The target is the protein with UniProt accession Q58428.

Target sequence: SGGKDINYIEVNYEIKKGSLFPPGFVDCNENISYNDEVVLIKDDTFLGIGRALMSGFEMKKAKHGALVNIRNVKS

Starting antibody Fv, numbered sequentially along each chain: VH: QITLKESGPTLVKPTQTLTLTCSFSGFSLTTSGMGVGWIRQPPGKALEWLALIQYGDRKDHTTSLKTRLTISKDTSKNQVVLTMTNMDPVDTATYYCAREYIDYKSFDLYFDYWGQGTTVTVSS VL: ELVLTQPPSVSAAPGQKVTISCSGSMSNIENNDVSWYQQLPGTAPKLLIYDNNKRPSGIPDRFSGSKSGTSATLGITGLQTGDEADYYCGTWDSYRRGYVFGGGTELTVL

The predicted pose of the binder on its target:
């Protein structure tokens, strides 16, 4: 499958290890499940890897609380 | 000085609807980062968060009770109202309202001022 | 079944130190800030620690908080009989989409 099958999360900033919160979130694959490995991207550029803290469907609706545990950031 | 007070402590029969009002002073829900939450505590048991309502009309309800809970605010009266339908004896508890503070940068959420609580007994 | 696990009770003598643990998961303690609440007998809870390790005005520095991974710890030094209370940790849980409290820890000062 194409890009729709990838567990992507689009962000609007240069990430660091820690947590992704709603203000930094742009969009994601809604089929992501809790604890899935996810790839974080900005402007189609890979930024790092994390673990989902909720489903992708819920990420699109969340107003507070961490969305993703960011484990690795590209050097 | 920040204060909150719960009103509506009632003996409630099973299946009835409970309505509790939190009246507060010393802050306003027109202020960003401010909210009010409801927490209950059955006799001898742990605290259980129920719901919150914030500046900008953001609401959240504990998932297990969300179909039974409604939370609303009247900013001009500095009041928040919790409604809980289909009451059952297991809902017997002390109900607290508390001021919620949110740091939007980290979304740190905590309850810094609490009311004295009101005891609600559900019995036939 | 509790989302945040605390020991049911702890005890220590006046003047001693005690720690109270709070164990959670990736969706709560690891990624969201932790607060601690003190509930003296017959009273409403009071905020003791917020933002993992910060004290509100009026809370003495013998109360401290810390967090590592999925676990948070409340530390109390110089124990006084007035510290006898129930202590609750609390934090937002992203997976459950709600605020969660630990089961509470009863501190006895002997």

All structures and effects described here come from computation, not experiment.

## Variant 1

In silico, heavy-chain Phe107→Ser / light-chain Asn32→Ser has far lower affinity than the starting design, our first baseline. Phe107, in CDR-H3, rests against the target's Phe21, Pro22, Pro23 and His64, while Asn32, in CDR-L1, hydrogen-bonds to the backbone of target Ala66. With serines there, the antibody cannot be placed reliably. Serine may be too short for either job, but the pair doesn't separate the effects.

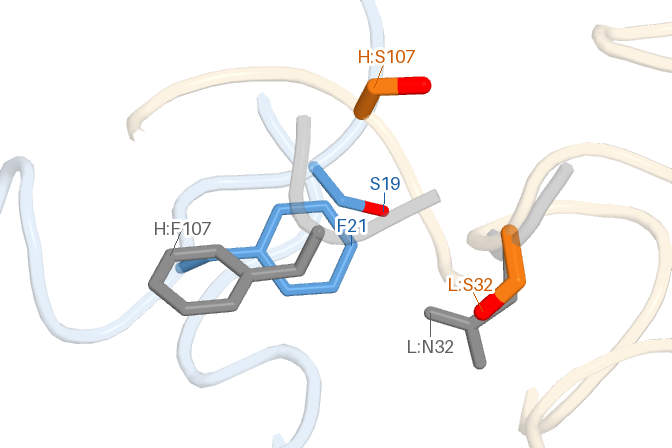
Heavy-chain Phe107→Ser / light-chain Asn32→Ser near target Ser19 and Phe21, with the old binder overlaid on the new pose (old side chains gray, new ones orange, target blue). Each close-up shows one of several predicted models, with close polar atoms joined by dashes; the text goes by what most predictions agree on, which may be fewer bonds.

## Variant 2

After heavy-chain Phe107→Asp / light-chain Asn32→Val, the antibody shows a large predicted loss in affinity. No convincing complex emerges. Aspartate brings charge to a largely nonpolar patch, and valine's side chain cannot hydrogen-bond to target Ala66, so either could be responsible.

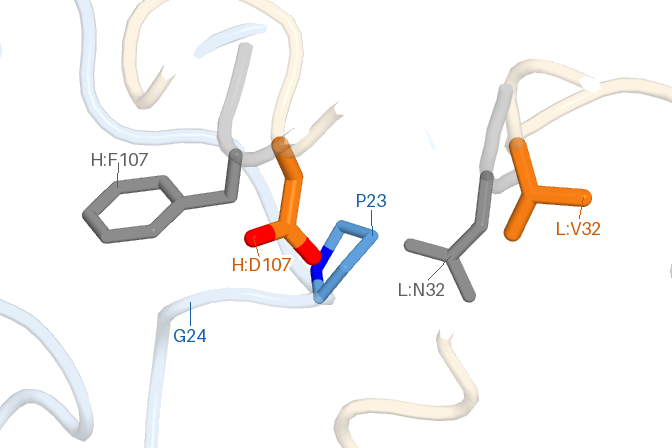
Heavy-chain Phe107→Asp / light-chain Asn32→Val near target Pro23 and Gly24, with the old binder overlaid on the new pose.

## Variant 3

With heavy-chain Phe107→Asn / Leu109→Asn in place, the modelled antibody falls far short of the baseline. Both original side chains lie against target His64, and without them the binding mode is uncertain. Making these neighbors polar together may strip too much nonpolar surface from CDR-H3.

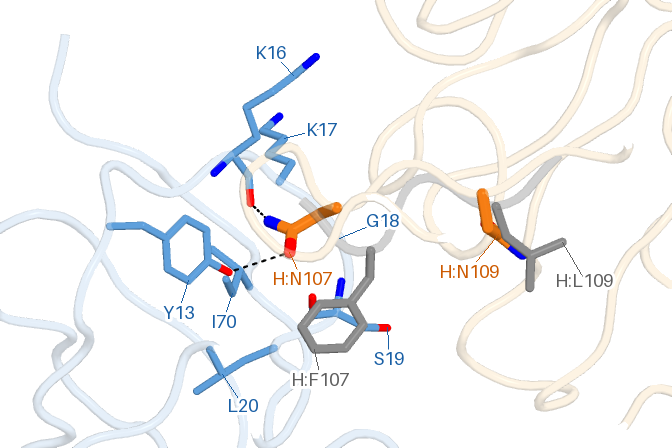
Heavy-chain Phe107→Asn / Leu109→Asn near target Tyr13, Lys16 through Leu20, and Ile70, with the old binder overlaid on the new pose.

## Variant 4

Heavy-chain Phe107→Asn / Asp108→Gln is expected to strengthen the complex, and it becomes the baseline. Asn107 still touches target Pro23 and His64, and adds hydrogen bonds to the backbone of Lys63 and, through its own backbone, Gly65. Gln108 reaches target Phe21, whereas aspartate had no lasting contact. Heavy-chain Asp60 also gains a hydrogen bond to target His64.

Asparagine is therefore workable at 107. That suggests variant 3 suffers from losing Leu109, or that Asn107 needs Gln108 beside it.

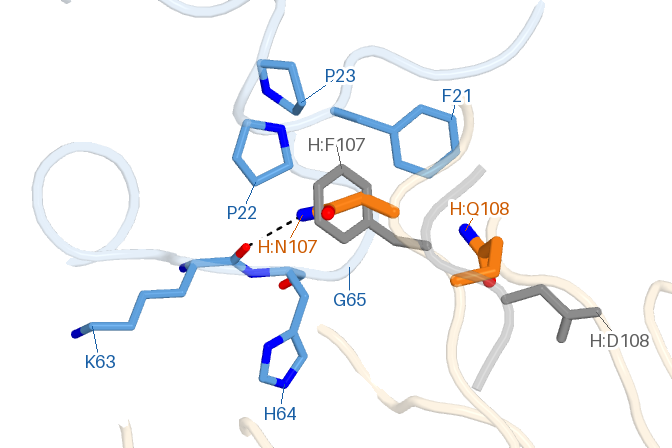
Heavy-chain Phe107→Asn / Asp108→Gln with target Phe21 through Pro23 and Lys63 through Gly65.

## Variant 5

Calculations indicate that heavy-chain Leu109→Met / light-chain Glu30→Thr strongly disfavors complex formation. In the baseline, Leu109 sits against target His64, while Glu30 only grazes target Asn69. The variant has no dependable pose. Leucine's branched shape may matter, which would fit variant 3, although neither variant changes it alone.

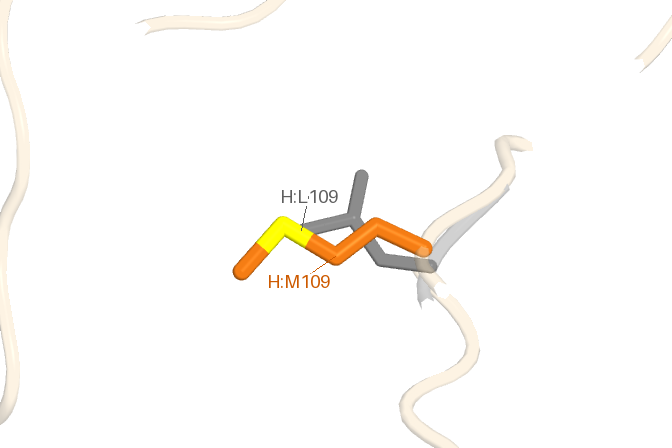
Heavy-chain Leu109→Met, with the old binder overlaid on the new pose and no target residue near enough to draw.

## Variant 6

Predicted binding with light-chain Asn32→Ser worsens sharply. This mutation alone leaves the antibody without a well-defined position on the target. Serine can hydrogen-bond, but it probably lacks the reach to replace asparagine at the backbone of target Ala66.

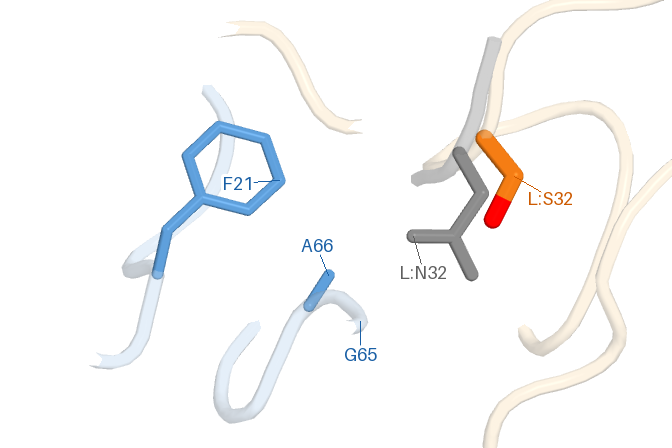
Light-chain Asn32→Ser with target Phe21, Gly65 and Ala66.

## Variant 7

In silico, heavy-chain Arg58→Phe / Ser106→Phe improves affinity, and both mutations carry forward. In CDR-H2, Arg58 touched target Lys63, whereas Phe58 covers His64 too. Phe106 settles against target Phe21, which serine only brushed.

Aromatic packing and the removal of a positive charge beside lysine plausibly outweigh the costs. Heavy-chain Asp60 and Asn107 lose their respective hydrogen bonds to target His64 and Gly65, and light-chain Arg97 now sits near the like-charged target Lys61.

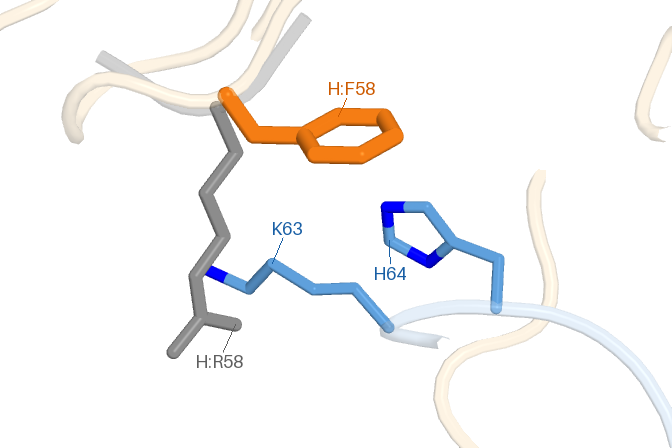
Heavy-chain Arg58→Phe with target Lys63 and His64.

## Variant 8

After light-chain Met26→Asn / Tyr95→Leu, computed affinity is about level with the baseline, which stays. Met26 spreads across target Tyr34, Asn35, Arg51, Leu53 and Asn69. Asn26 covers less but hydrogen-bonds to Tyr34 and Asn35. Leu95 keeps contact with target Tyr34 while losing the backbone hydrogen bond to Leu53. New polar contacts, including one from light-chain Trp92 to the backbone of target His64, may offset the losses.

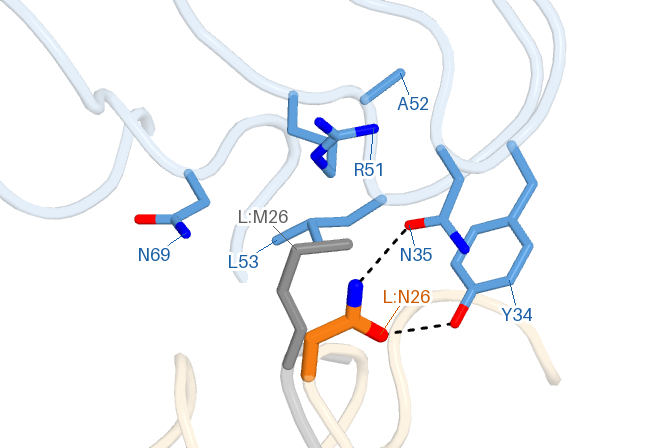
Light-chain Met26→Asn with target Tyr34, Asn35, Arg51, Leu53 and Asn69.

## Variant 9

With heavy-chain Gln54→Tyr / Phe58→Asp in place, the modelled antibody probably underperforms the baseline, so neither mutation is kept. Tyr54 preserves glutamine's hydrogen bond and packing with target His64. Asp58 forms a salt bridge with target Lys63 but gives up His64.

In CDR-H3, Tyr104 gains contact with target Lys63 and His64, but Phe106 leaves target Phe21, and Asn107 loses its Lys63 hydrogen bond and His64 contact. The salt bridge may not repay these losses.

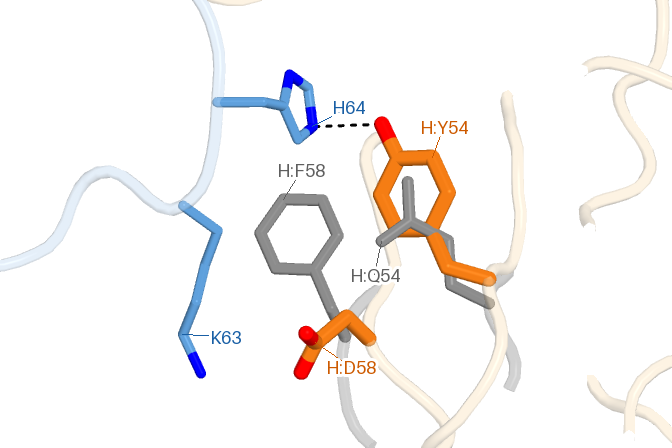
Heavy-chain Gln54→Tyr / Phe58→Asp with target Lys63 and His64.

## Variant 10

Heavy-chain Gln54→Thr / light-chain Glu30→Gln is expected to leave binding about the same, and the baseline stands. The shorter Thr54 loses the hydrogen bond to target His64, while Gln30, like glutamate, only skims target Asn69. Heavy-chain Leu52 now meets His64, and Tyr104 meets target Pro23 and Lys63, perhaps compensating for contacts lost at heavy-chain positions 54, 106 and 107.

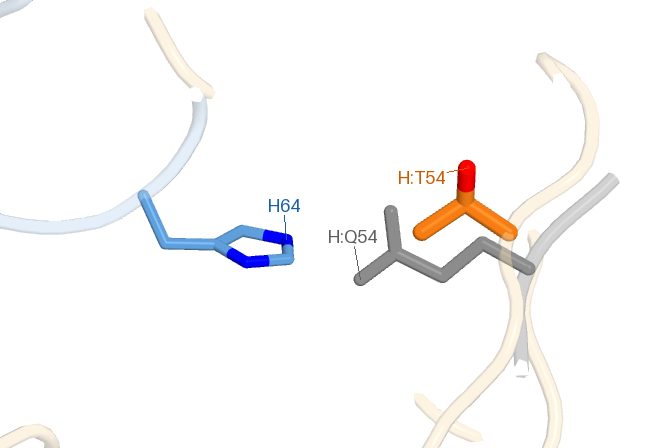
Heavy-chain Gln54→Thr with target His64.

## Variant 11

Calculations indicate that heavy-chain Gln54→Glu / light-chain Asp33→Tyr strongly favors complex formation, making this the new baseline. Glu54 touches and hydrogen-bonds to target His64 just as glutamine did, and neither residue at 33 holds a steady target contact. Heavy-chain Tyr104 gains target Lys63 and His64, while Asn107 leaves them and replaces Phe106 against target Phe21.

Variant 9 shows similar shifts, so the contacts don't explain a gain this large. A carboxylate may be a better partner for histidine, or Tyr33 may act indirectly on loop shape.

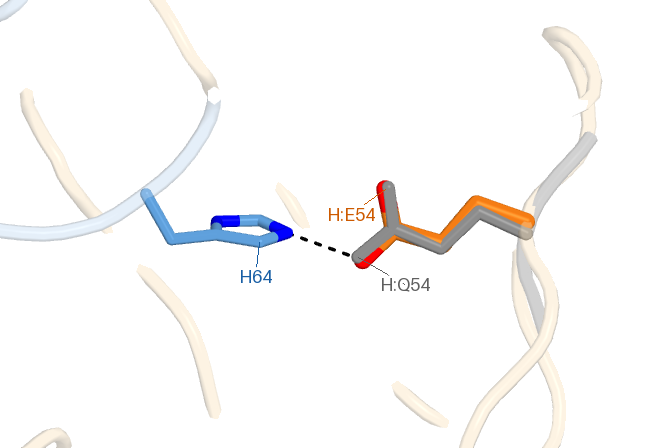
Heavy-chain Gln54→Glu with target His64.

## Variant 12

Predicted binding with light-chain Asn31→Leu / Trp92→Asn worsens greatly. Leu31 keeps the backbone hydrogen bond to target Ser19 and the packing against Leu53 and Asn69, but loses the side-chain bond to Ser19. Asn92 still touches target Gly65, yet lacks tryptophan's packing and hydrogen bond at His64. Either loss could matter, and rearranged CDR-H3 contacts apparently don't compensate.

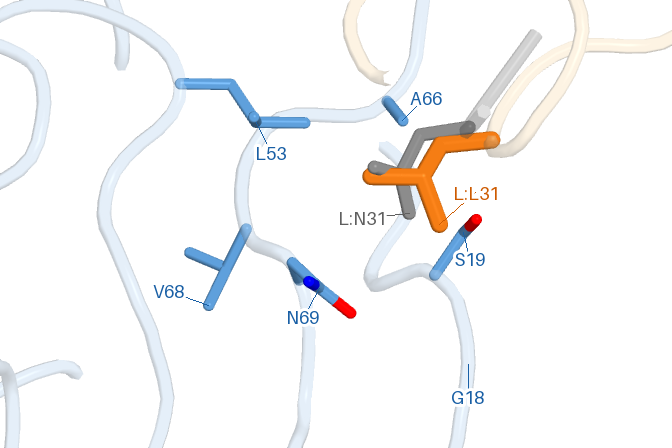
Light-chain Asn31→Leu with target residues including Ser19, Leu53 and Asn69.

## Variant 13

In silico, heavy-chain Phe58→Thr / Asn107→Tyr is on par with the baseline in affinity and is not carried forward. Thr58 retains target Lys63 but not His64. Tyr107 spans target Pro22, Pro23, Lys63 and His64, with a backbone hydrogen bond to Gly65, where Asn107 touched Phe21 and Gly65. The larger ring may balance the packing lost by heavy-chain residues 54, 58 and 104.

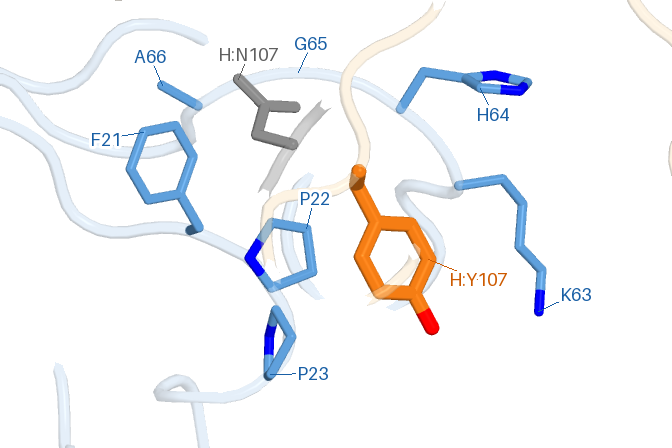
Heavy-chain Asn107→Tyr with target Phe21 through Pro23 and Lys63 through Ala66.

## Variant 14

After light-chain Asn31→Phe / Asn32→Val, the antibody shows a steep predicted loss in affinity. Its placement on the target is unresolved. Neither new side chain can reproduce the asparagines' hydrogen bonds to target Ser19 and Ala66, a likely cause that fits variants 6 and 12.

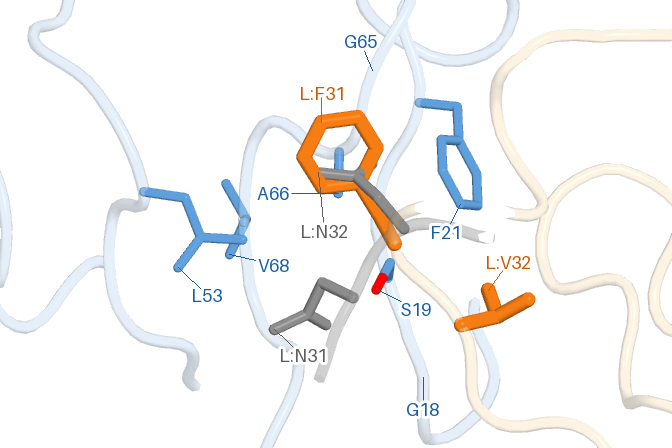
Light-chain Asn31→Phe / Asn32→Val with target residues including Ser19, Leu53 and Ala66.

## The best design and what the target wants

Variant 11 is the best overall, with predicted binding far stronger than the start. It carries heavy-chain Gln54→Glu / Arg58→Phe / Ser106→Phe / Phe107→Asn / Asp108→Gln and light-chain Asp33→Tyr.

Final sequence: VH: QITLKESGPTLVKPTQTLTLTCSFSGFSLTTSGMGVGWIRQPPGKALEWLALIEYGDFKDHTTSLKTRLTISKDTSKNQVVLTMTNMDPVDTATYYCAREYIDYKFNQLYFDYWGQGTTVTVSS VL: ELVLTQPPSVSAAPGQKVTISCSGSMSNIENNYVSWYQQLPGTAPKLLIYDNNKRPSGIPDRFSGSKSGTSATLGITGLQTGDEADYYCGTWDSYRRGYVFGGGTELTVL

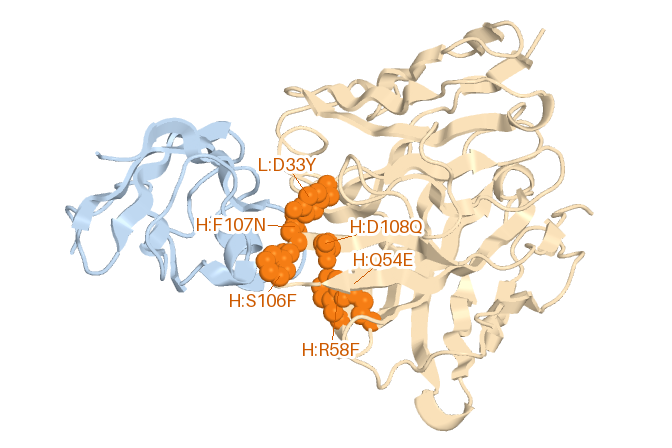
The final complex, with the target pale blue, the antibody pale orange and side chains that differ from the start as orange spheres.

The predictions favor a heavy chain that surrounds target Lys63 and His64. The best combination has glutamate at 54, aromatic rings at 58 and 104, and branched nonpolar side chains at Ile102 and Leu109. Position 107 accommodates asparagine or an aromatic ring, depending on the accompanying mutations.

On the light chain, they favor amides at 31 and 32 for hydrogen bonds to target Ser19 and Ala66, with the clearest evidence for Asn32, and Trp92 against target His64 and Gly65. The best design also keeps Ser94 bonded to target Ala66 and Arg97 paired with target Glu58, though neither is varied. Positions 26 and 95, beside target Tyr34, appear more tolerant.

The predictions argue against shortening light-chain Asn32, making Asn31 or Asn32 nonpolar, shrinking Trp92, or replacing heavy-chain Leu109. Serine or aspartate at heavy-chain 107 also looks risky, as does, less certainly, aspartate at 58. Apart from shortening Asn32, these cautions all rest on paired mutations.